The binder covers a short helix and the neighboring loops on the surface of phosphoglycerate mutase from Schleiferilactobacillus. The helix presents threonine, tryptophan, lysine, methionine and leucine side chains, which the binder, a nanobody (VHH), meets with both its CDRs and its framework.

Target sequence: MDIYLMRHGETRANRDNIIQGDSNAPWAQLTAAGRAQAASARERLAALAPTQIFCSPLDRTQETLQLAVGNVPVTFDTRMREINYGCFQGRTQTWVKMLYPEWWHEAAGNVRAGYESFAGGESFTAVTQRAMAFLRSIPEQPGPVLVVTHGYVIRSAVAGILGVPETGTLREPPNVSLTKISRDCDNFAVWYYGR

Starting nanobody: QVQLQESGGGLVQAGGSLRLTCALSERSISDFALGWFRQPPGKEREFVASLQRVSGSTHYTDSVKGRFTISRDNAENTLYLQMNSLKTEDTAVYYCAAVDESSGSPADDLDYWGQGTQVTVSS

Computed backbone of the complex, before any changes:
Amino acid sequence: MDIYLMRHGETRANRDNIIQGDSNAPWAQLTAAGRAQAASARERLAALAPTQIFCSPLDRTQETLQLAVGNVPVTFDTRMREINYGCFQGRTQTWVKMLYPEWWHEAAGNVRAGYESFAGGESFTAVTQRAMAFLRSIPEQPGPVLVVTHGYVIRSAVAGILGVPETGTLREPPNVSLTKISRDCDNFAVWYYGR
Amino acid sequence: QVQLQESGGGLVQAGGSLRLTCALSERSISDFALGWFRQPPGKEREFVASLQRVSGSTHYTDSVKGRFTISRDNAENTLYLQMNSLKTEDTAVYYCAAVDESSGSPADDLDYWGQGTQVTVSS
């Protein structure tokens, strides 16, 4: 069963390097460019002809789905929501780098594992666990699955499939990119990332 | 509004020193958390050093510890980066930054940046 993970369109937070996490605040909404990105994917997604569609319940993923696919039957699943970054949410990456550089992982372009002991929010392990539980829960049916979700969730899911202990080595996939995985019973394969 | 202007960049031989200066206008430097970032050729902008607003505590990226010193002069409204024992890998455009923590909303924390100053370290 082929599963396509799509990252939402550009938000103000993406543009301005704000840590948006699982927030629906105004800075976590799609930009005009993000809406155009989502709309431009319509032909590509129509060609995939997905038979099952799942979406994170956050505003930005819902708007991306509507623009990219239109009004179609969709299952919302909270396991596909972005990581909650605790008290870092709404802060710029610059703010974190300047005030809490011990919690910034430059090579990963993200906070360090264990940051939740300071900021609150979700551990990287917790996100991997819920992302993998979701992927295992998808009904095995003919035709491709589309999942509209977030940058860290896609990184976490791919890292979980590859069996890497830390997700810090994968960079964030581009907005509206596709990541292709396949599931056969309990076996997963990664075909491509952020394309 | 608030403007930051870097100066003091240039060409220097490895092992040499430079002092970068960042002048702030419109508001007191003491209102901000302050920092230096750099962008090496073909790479993303990276953190170098920070200076906390109230405590005055400093932090440095590992590659510059013991060689670089961040400081400020409130009377001159100026941030400094003293760079000693320079290496070719320190070649970059250096930016100063200021963060205003006084807003009531996290997204209203404004990041102010200078235009950058080139530092080139030759062997």

All structures here are computed, and every effect on binding is a prediction drawn from them, not a measurement. Numbering runs sequentially along each chain and follows no antibody scheme. Each round mutates the template, meaning the best nanobody so far.

Round 1 tries V99H in CDR3, where the valine rests against the target's Trp95 and Met98. Bearing this substitution, the binder is predicted to bind less strongly, and the template stands. The variant cannot be placed reliably, so its contacts are unknown. A larger, more polar ring plausibly fits poorly against these two hydrophobic side chains.

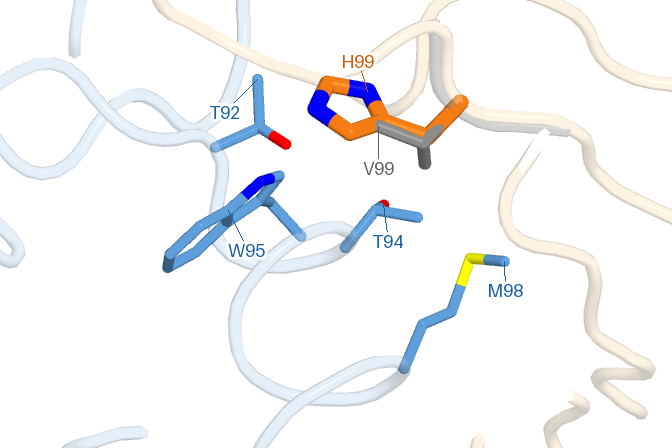
V99H is laid onto the earlier pose, with the old side chain gray, the new one orange, and target Thr92, Thr94, Trp95 and Met98 blue. Only one of the repeated predictions is pictured each time, with dashes for its possible hydrogen bonds; a bond that most other predictions lack is treated as absent in the text.

Round 2 makes Q52R in CDR2. The glutamine lies against target Leu99 and hydrogen-bonds to the backbone of Met98 and Leu99. The variant's predicted affinity appears higher than the template's, so Q52R is carried forward. Arg52 keeps both Leu99 contacts but gives up the bond to Met98, while binder Asp111 gains a hydrogen bond to target Thr94. A positive charge may suit the exposed carbonyls at the end of the helix.

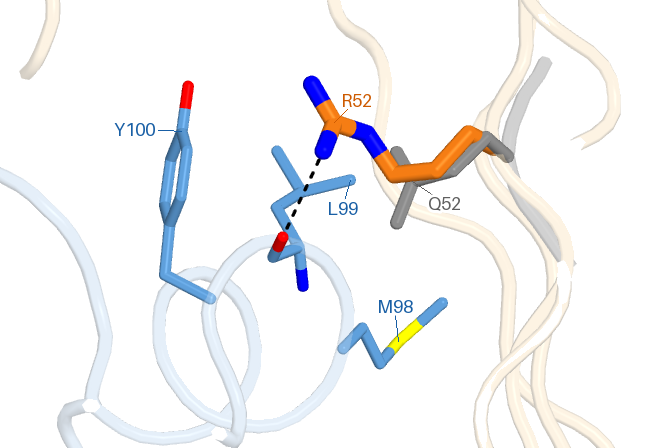
Q52R is shown with target Met98, Leu99 and Tyr100.

Round 3 introduces G35P at a CDR1 glycine that only grazes target Met98. Set against the template, the computed affinity comes out far behind, and Gly35 stays. No dependable pose emerges. Proline restricts the backbone and removes an amide hydrogen, which could distort the strand beneath the binding face.

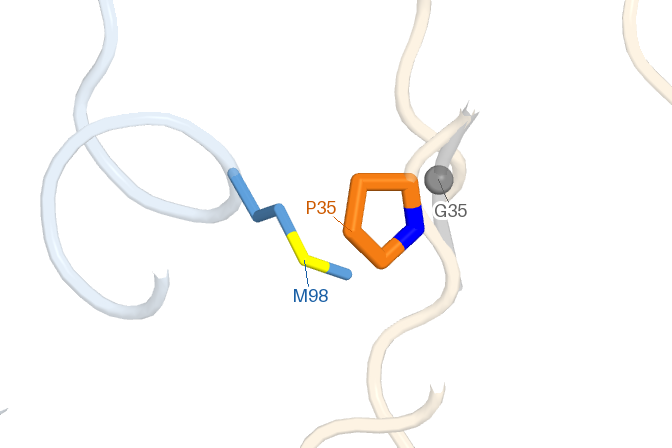
G35P is laid onto the earlier pose beside target Met98.

Round 4 pairs S50L with P106N. Ser50 in CDR2 touches target Met98 and hydrogen-bonds to its backbone, while Pro106 in CDR3 leans on target Gly90 and Arg91. Affinity is expected to sink far below the template's, and neither mutation is kept. The modeled placement is too uncertain to read. Leucine cannot make the serine's side-chain hydrogen bond and may crowd the helix, but this round does not separate the two mutations.

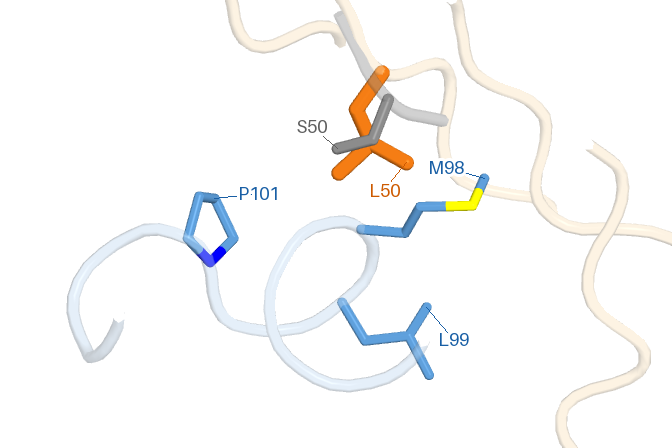
S50L is shown with target Met98, Leu99 and Pro101.

Round 5 tests P106S alone, replacing the same proline beside target Gly90 and Arg91. Predicted affinity is similar to that of the template, which stays unchanged. Ser106 just brushes Gly90, and binder Asp108 gains a salt bridge to target Arg12, perhaps offsetting the lost packing. Proline thus seems dispensable here, which casts suspicion on S50L in the previous round, although asparagine need not behave like serine.

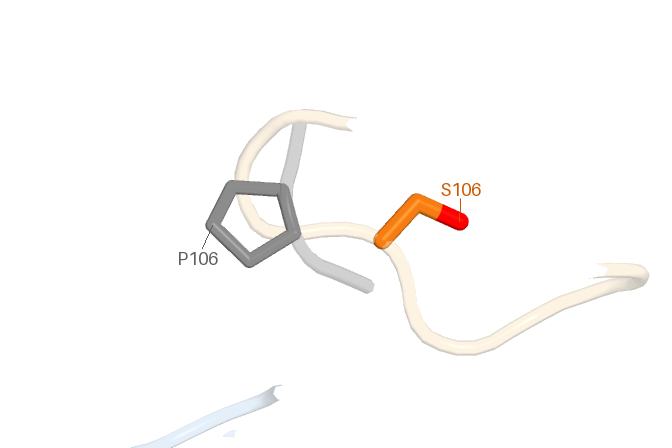
P106S is shown with the old binder laid onto the new pose and no target residue near enough to draw.

Round 6 makes A107T in CDR3, where the alanine sits against target Trp27. With threonine present, the binder's modeled hold stays about the same, and the mutation is not adopted. Thr107 has no lasting contact with the target, but the bridge from binder Asp108 to target Arg12 appears again. One interaction may simply be traded for another.

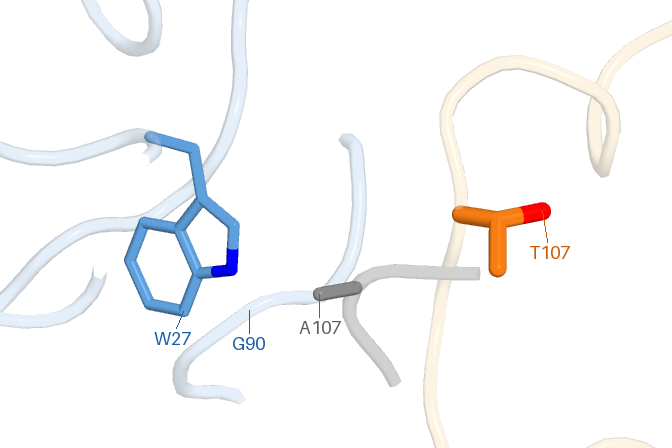
A107T is shown with target Trp27 and Gly90.

Round 7 tries L34I in CDR1, at a leucine in marginal contact with target Met98. Bearing this substitution, the binder is predicted to bind with essentially unchanged strength, so Leu34 remains. Ile34 touches Met98 just as lightly, and exchanging similar hydrophobic residues probably changes little that the target meets.

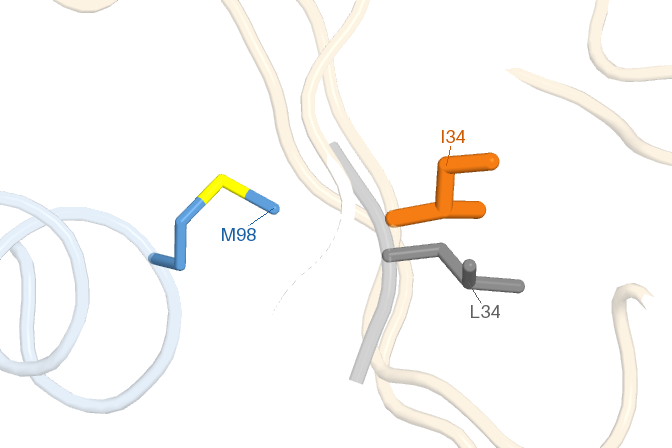
L34I is shown with target Met98.

Round 8 introduces S103P at a CDR3 serine with no persistent target contact. Compared with the template, the variant appears to have higher computed affinity, and it becomes the new template. Pro103 settles against target Arg91. The ring supplies nonpolar surface and may also steady the loop in a shape suited to binding.

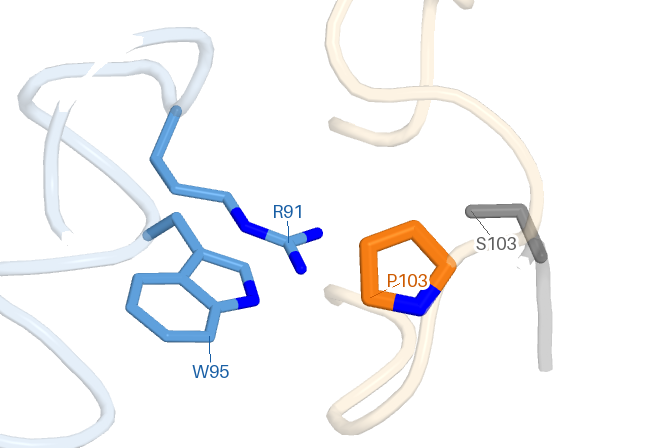
S103P is shown with target Arg91 and Trp95.

Round 9 makes A97G at the base of CDR3, where the template's alanine lightly touches target Met98. The variant's predicted affinity comes out far behind the template's, and Ala97 is retained. Gly97 still skims Met98, so the contacts do not explain the drop. The methyl group may support the nanobody's own packing or restrain its backbone.

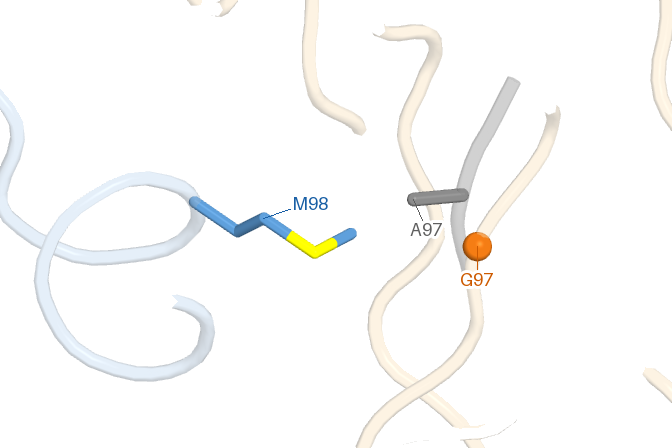
A97G is shown with target Met98.

Round 10 tests V99Y, returning to the valine that meets target Trp95 and Met98. Modeled affinity sinks far below the template's, and the mutation is set aside. As with histidine, there is no trustworthy pose to inspect. An aromatic ring is probably too bulky for the space that valine fills.

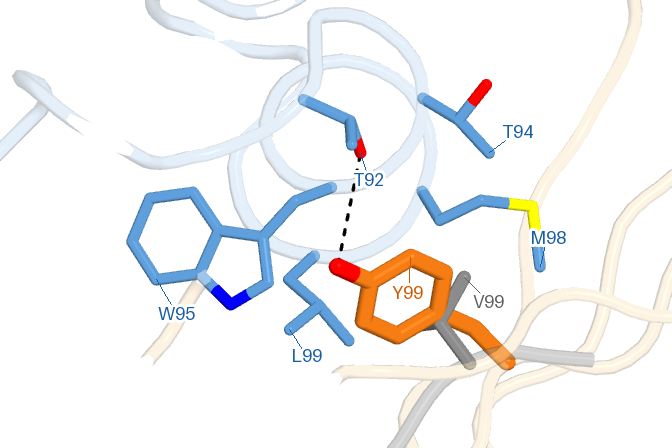
V99Y is shown with target Thr92, Thr94, Trp95, Met98 and Leu99.

Round 11 tries A107G. In the current template, the alanine contacts target Trp27 and its backbone hydrogen-bonds to target Arg12. With glycine present, the binder's hold is predicted to tighten, and A107G joins the template. Gly107 keeps the Arg12 bond and exchanges the Trp27 contact for a backbone-to-backbone hydrogen bond with target Gly90. Nearby, binder Pro103 now reaches target Trp95, and the backbones of binder Ser105 and Pro106 bond to target Arg91 and Trp27, respectively. Glycine's small size and flexibility likely let the whole loop seat more closely.

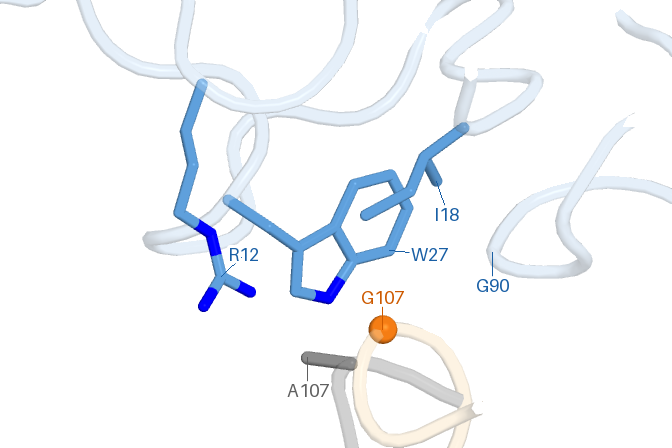
A107G is shown with target Arg12, Ile18, Trp27 and Gly90.

Round 12 makes D111E in CDR3, where the aspartate both touches and hydrogen-bonds to target Thr92 and Thr94. With this substitution, the computed hold stays about level, and the template is unchanged. Glu111 preserves both hydrogen bonds but packs against only Thr94. Binder Pro106 and Asp109 gain packing with target Trp27 and Trp95, respectively. The threonine hydroxyls seem to accept a carboxylate at either length.

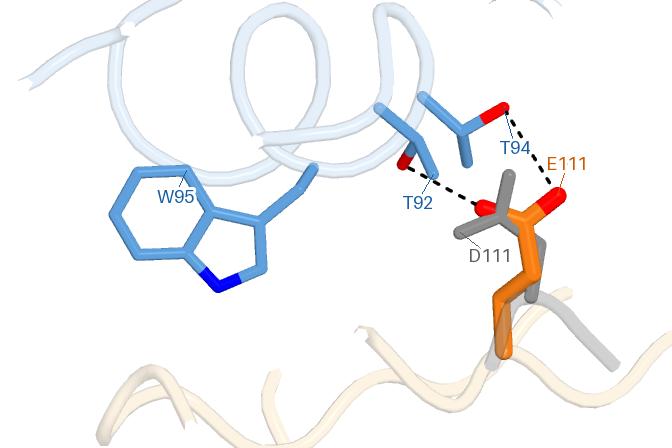
D111E is shown with target Thr92, Thr94 and Trp95.

Round 13 introduces V99L, adding one carbon to the side chain that faces target Trp95 and Met98. Bearing leucine, the binder is predicted to bind far less strongly, so Val99 stays. Binder Leu99 touches both residues as well as the target's own Leu99, and binder Asp109 gains contact with Trp95. However, binder Phe37 parts from target Thr94, binder Pro103 leaves target Arg91, and the backbone of binder Asp100 loses its hydrogen bond to Trp95. Since even a hydrophobic replacement fares badly, size and shape are the likely constraint shared with histidine and tyrosine.

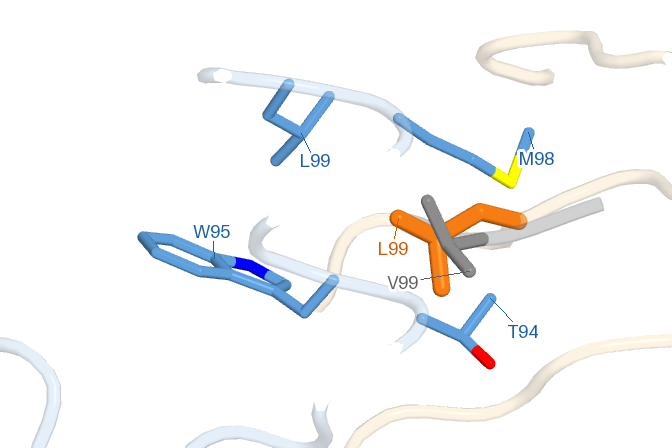
V99L is shown with target Thr94, Trp95, Met98 and Leu99.

Round 14 combines S105E and L110K in CDR3. The backbone of Ser105 hydrogen-bonds to target Arg91, whereas Leu110 makes no sustained target contact. The double variant's modeled affinity appears higher than the template's, and both mutations are carried forward. Glu105 only grazes Arg91 and Lys110 finds no stable partner on the target, so direct contacts do not account for the gain. Glutamate may benefit from the nearby positive charge, and lysine may suit solvent better than leucine, but neither can be credited alone.

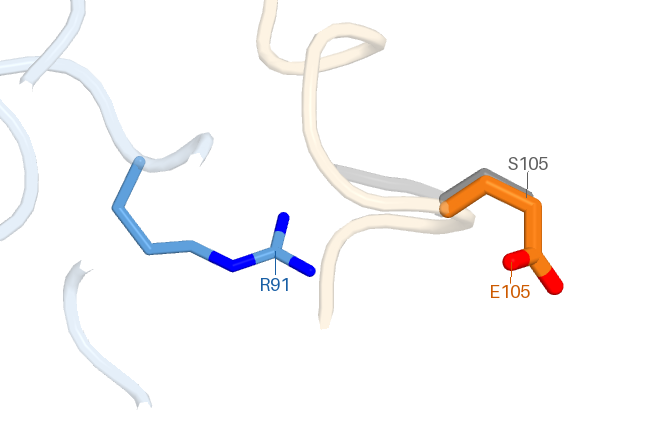
S105E is shown with target Arg91.

Round 15 repeats D111E on the updated template, where the aspartate still lies against target Thr92 and Thr94 and hydrogen-bonds to both. Predicted affinity comes out about even, and Asp111 remains. This time glutamate preserves the packing and bonding to both threonines, again suggesting that the carboxylate matters more than its reach.

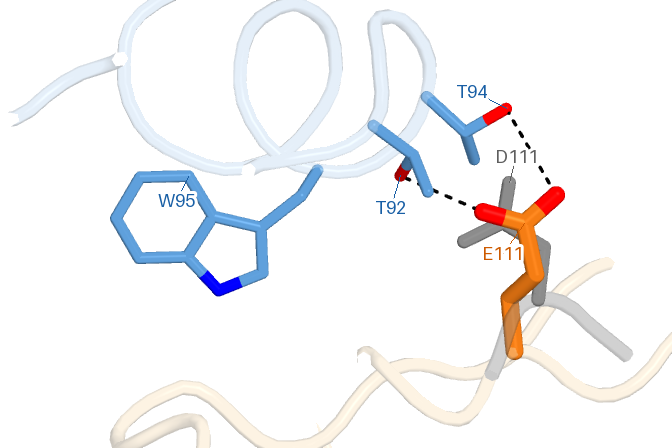
D111E is shown beside target Thr92, Thr94 and Trp95.

Round 16 tests A97D at the alanine that brushes target Met98. The variant's affinity is expected to fall below the template's, and it is dropped. Asp97 makes only glancing contact with target Thr94 and Met98. A charge is probably costly to shelter here, and together with the glycine result this suggests a preference for a small nonpolar side chain.

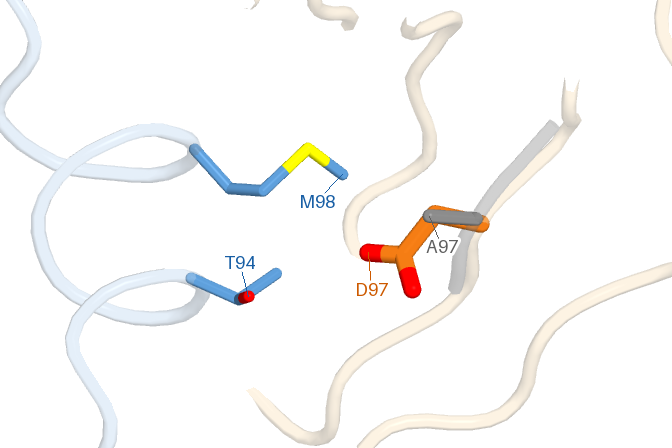
A97D is shown with target Thr94 and Met98.

Round 17 makes G107L at the glycine whose backbone pairs with that of target Gly90. Computed affinity is far lower than the template's, so Gly107 stays. Leu107 presses against target Arg12 and Trp27, and binder Pro106 gains contact with Gly90, but the backbone pairing disappears. Binder Pro103 also loses target Arg91 and Trp95, and binder Glu101 loses its backbone bond to Trp95. Leucine likely props the loop out of the close fit that glycine allows, a fit that alanine and threonine also seem to miss.

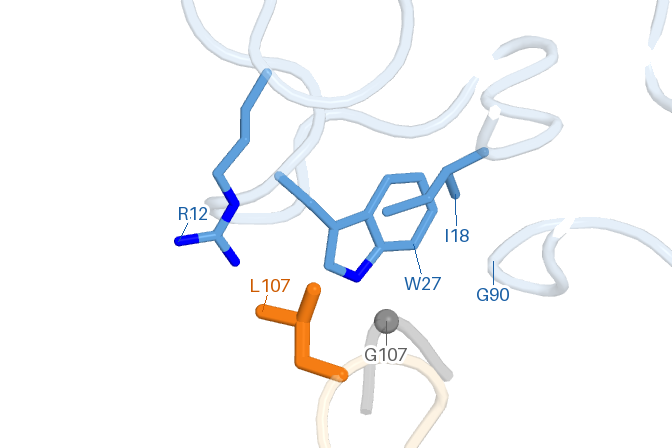
G107L is shown with target Arg12, Ile18, Trp27 and Gly90.

The best design overall is the template from round 14. It carries Q52R, S103P, S105E, A107G and L110K, is predicted to bind far better than the starting nanobody, and has a confidently modeled interface.

Final nanobody: QVQLQESGGGLVQAGGSLRLTCALSERSISDFALGWFRQPPGKEREFVASLRRVSGSTHYTDSVKGRFTISRDNAENTLYLQMNSLKTEDTAVYYCAAVDESPGEPGDDKDYWGQGTQVTVSS

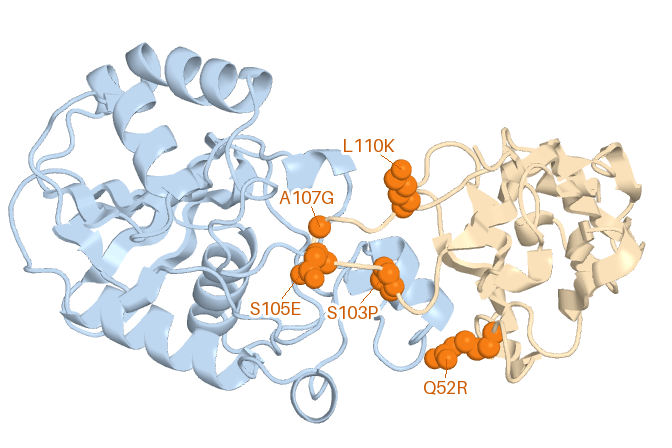
The whole final complex shows the target in pale blue and the binder in pale orange, with side chains that differ from the start as orange spheres.

The predictions favor a binder that fits closely around the target's helix, especially Trp95 and Met98. At the center they prefer compact binder residues: valine at 99, alanine at 97, glycine at 35 and, less certainly, a hydrogen-bonding serine at 50. Around these, the binder's aromatic Phe37, Phe47, His59 and Trp113 cover target Thr94, Lys97, Met98 and Pro101, and binder Glu44 forms a salt bridge with target Arg171, although none of these positions is varied. Arginine is favored over glutamine at binder position 52, beside the backbone of target Leu99, and either acidic residue at 111 serves target Thr92 and Thr94.

Along the target's loops, the predictions favor a CDR3 that lies close enough to bond through its backbone. Binder Pro103 rests on target Arg91 and Trp95, binder Gly107 pairs with target Gly90, and binder Asp109 forms a salt bridge with Arg91, while Glu105 and Lys110 are supported only as a pair. The models argue against extra bulk at 99, leucine at 107, proline at 35, and glycine or aspartate at 97. On this surface, a larger side chain can gain contacts of its own and still lower predicted affinity, apparently by displacing its neighbors.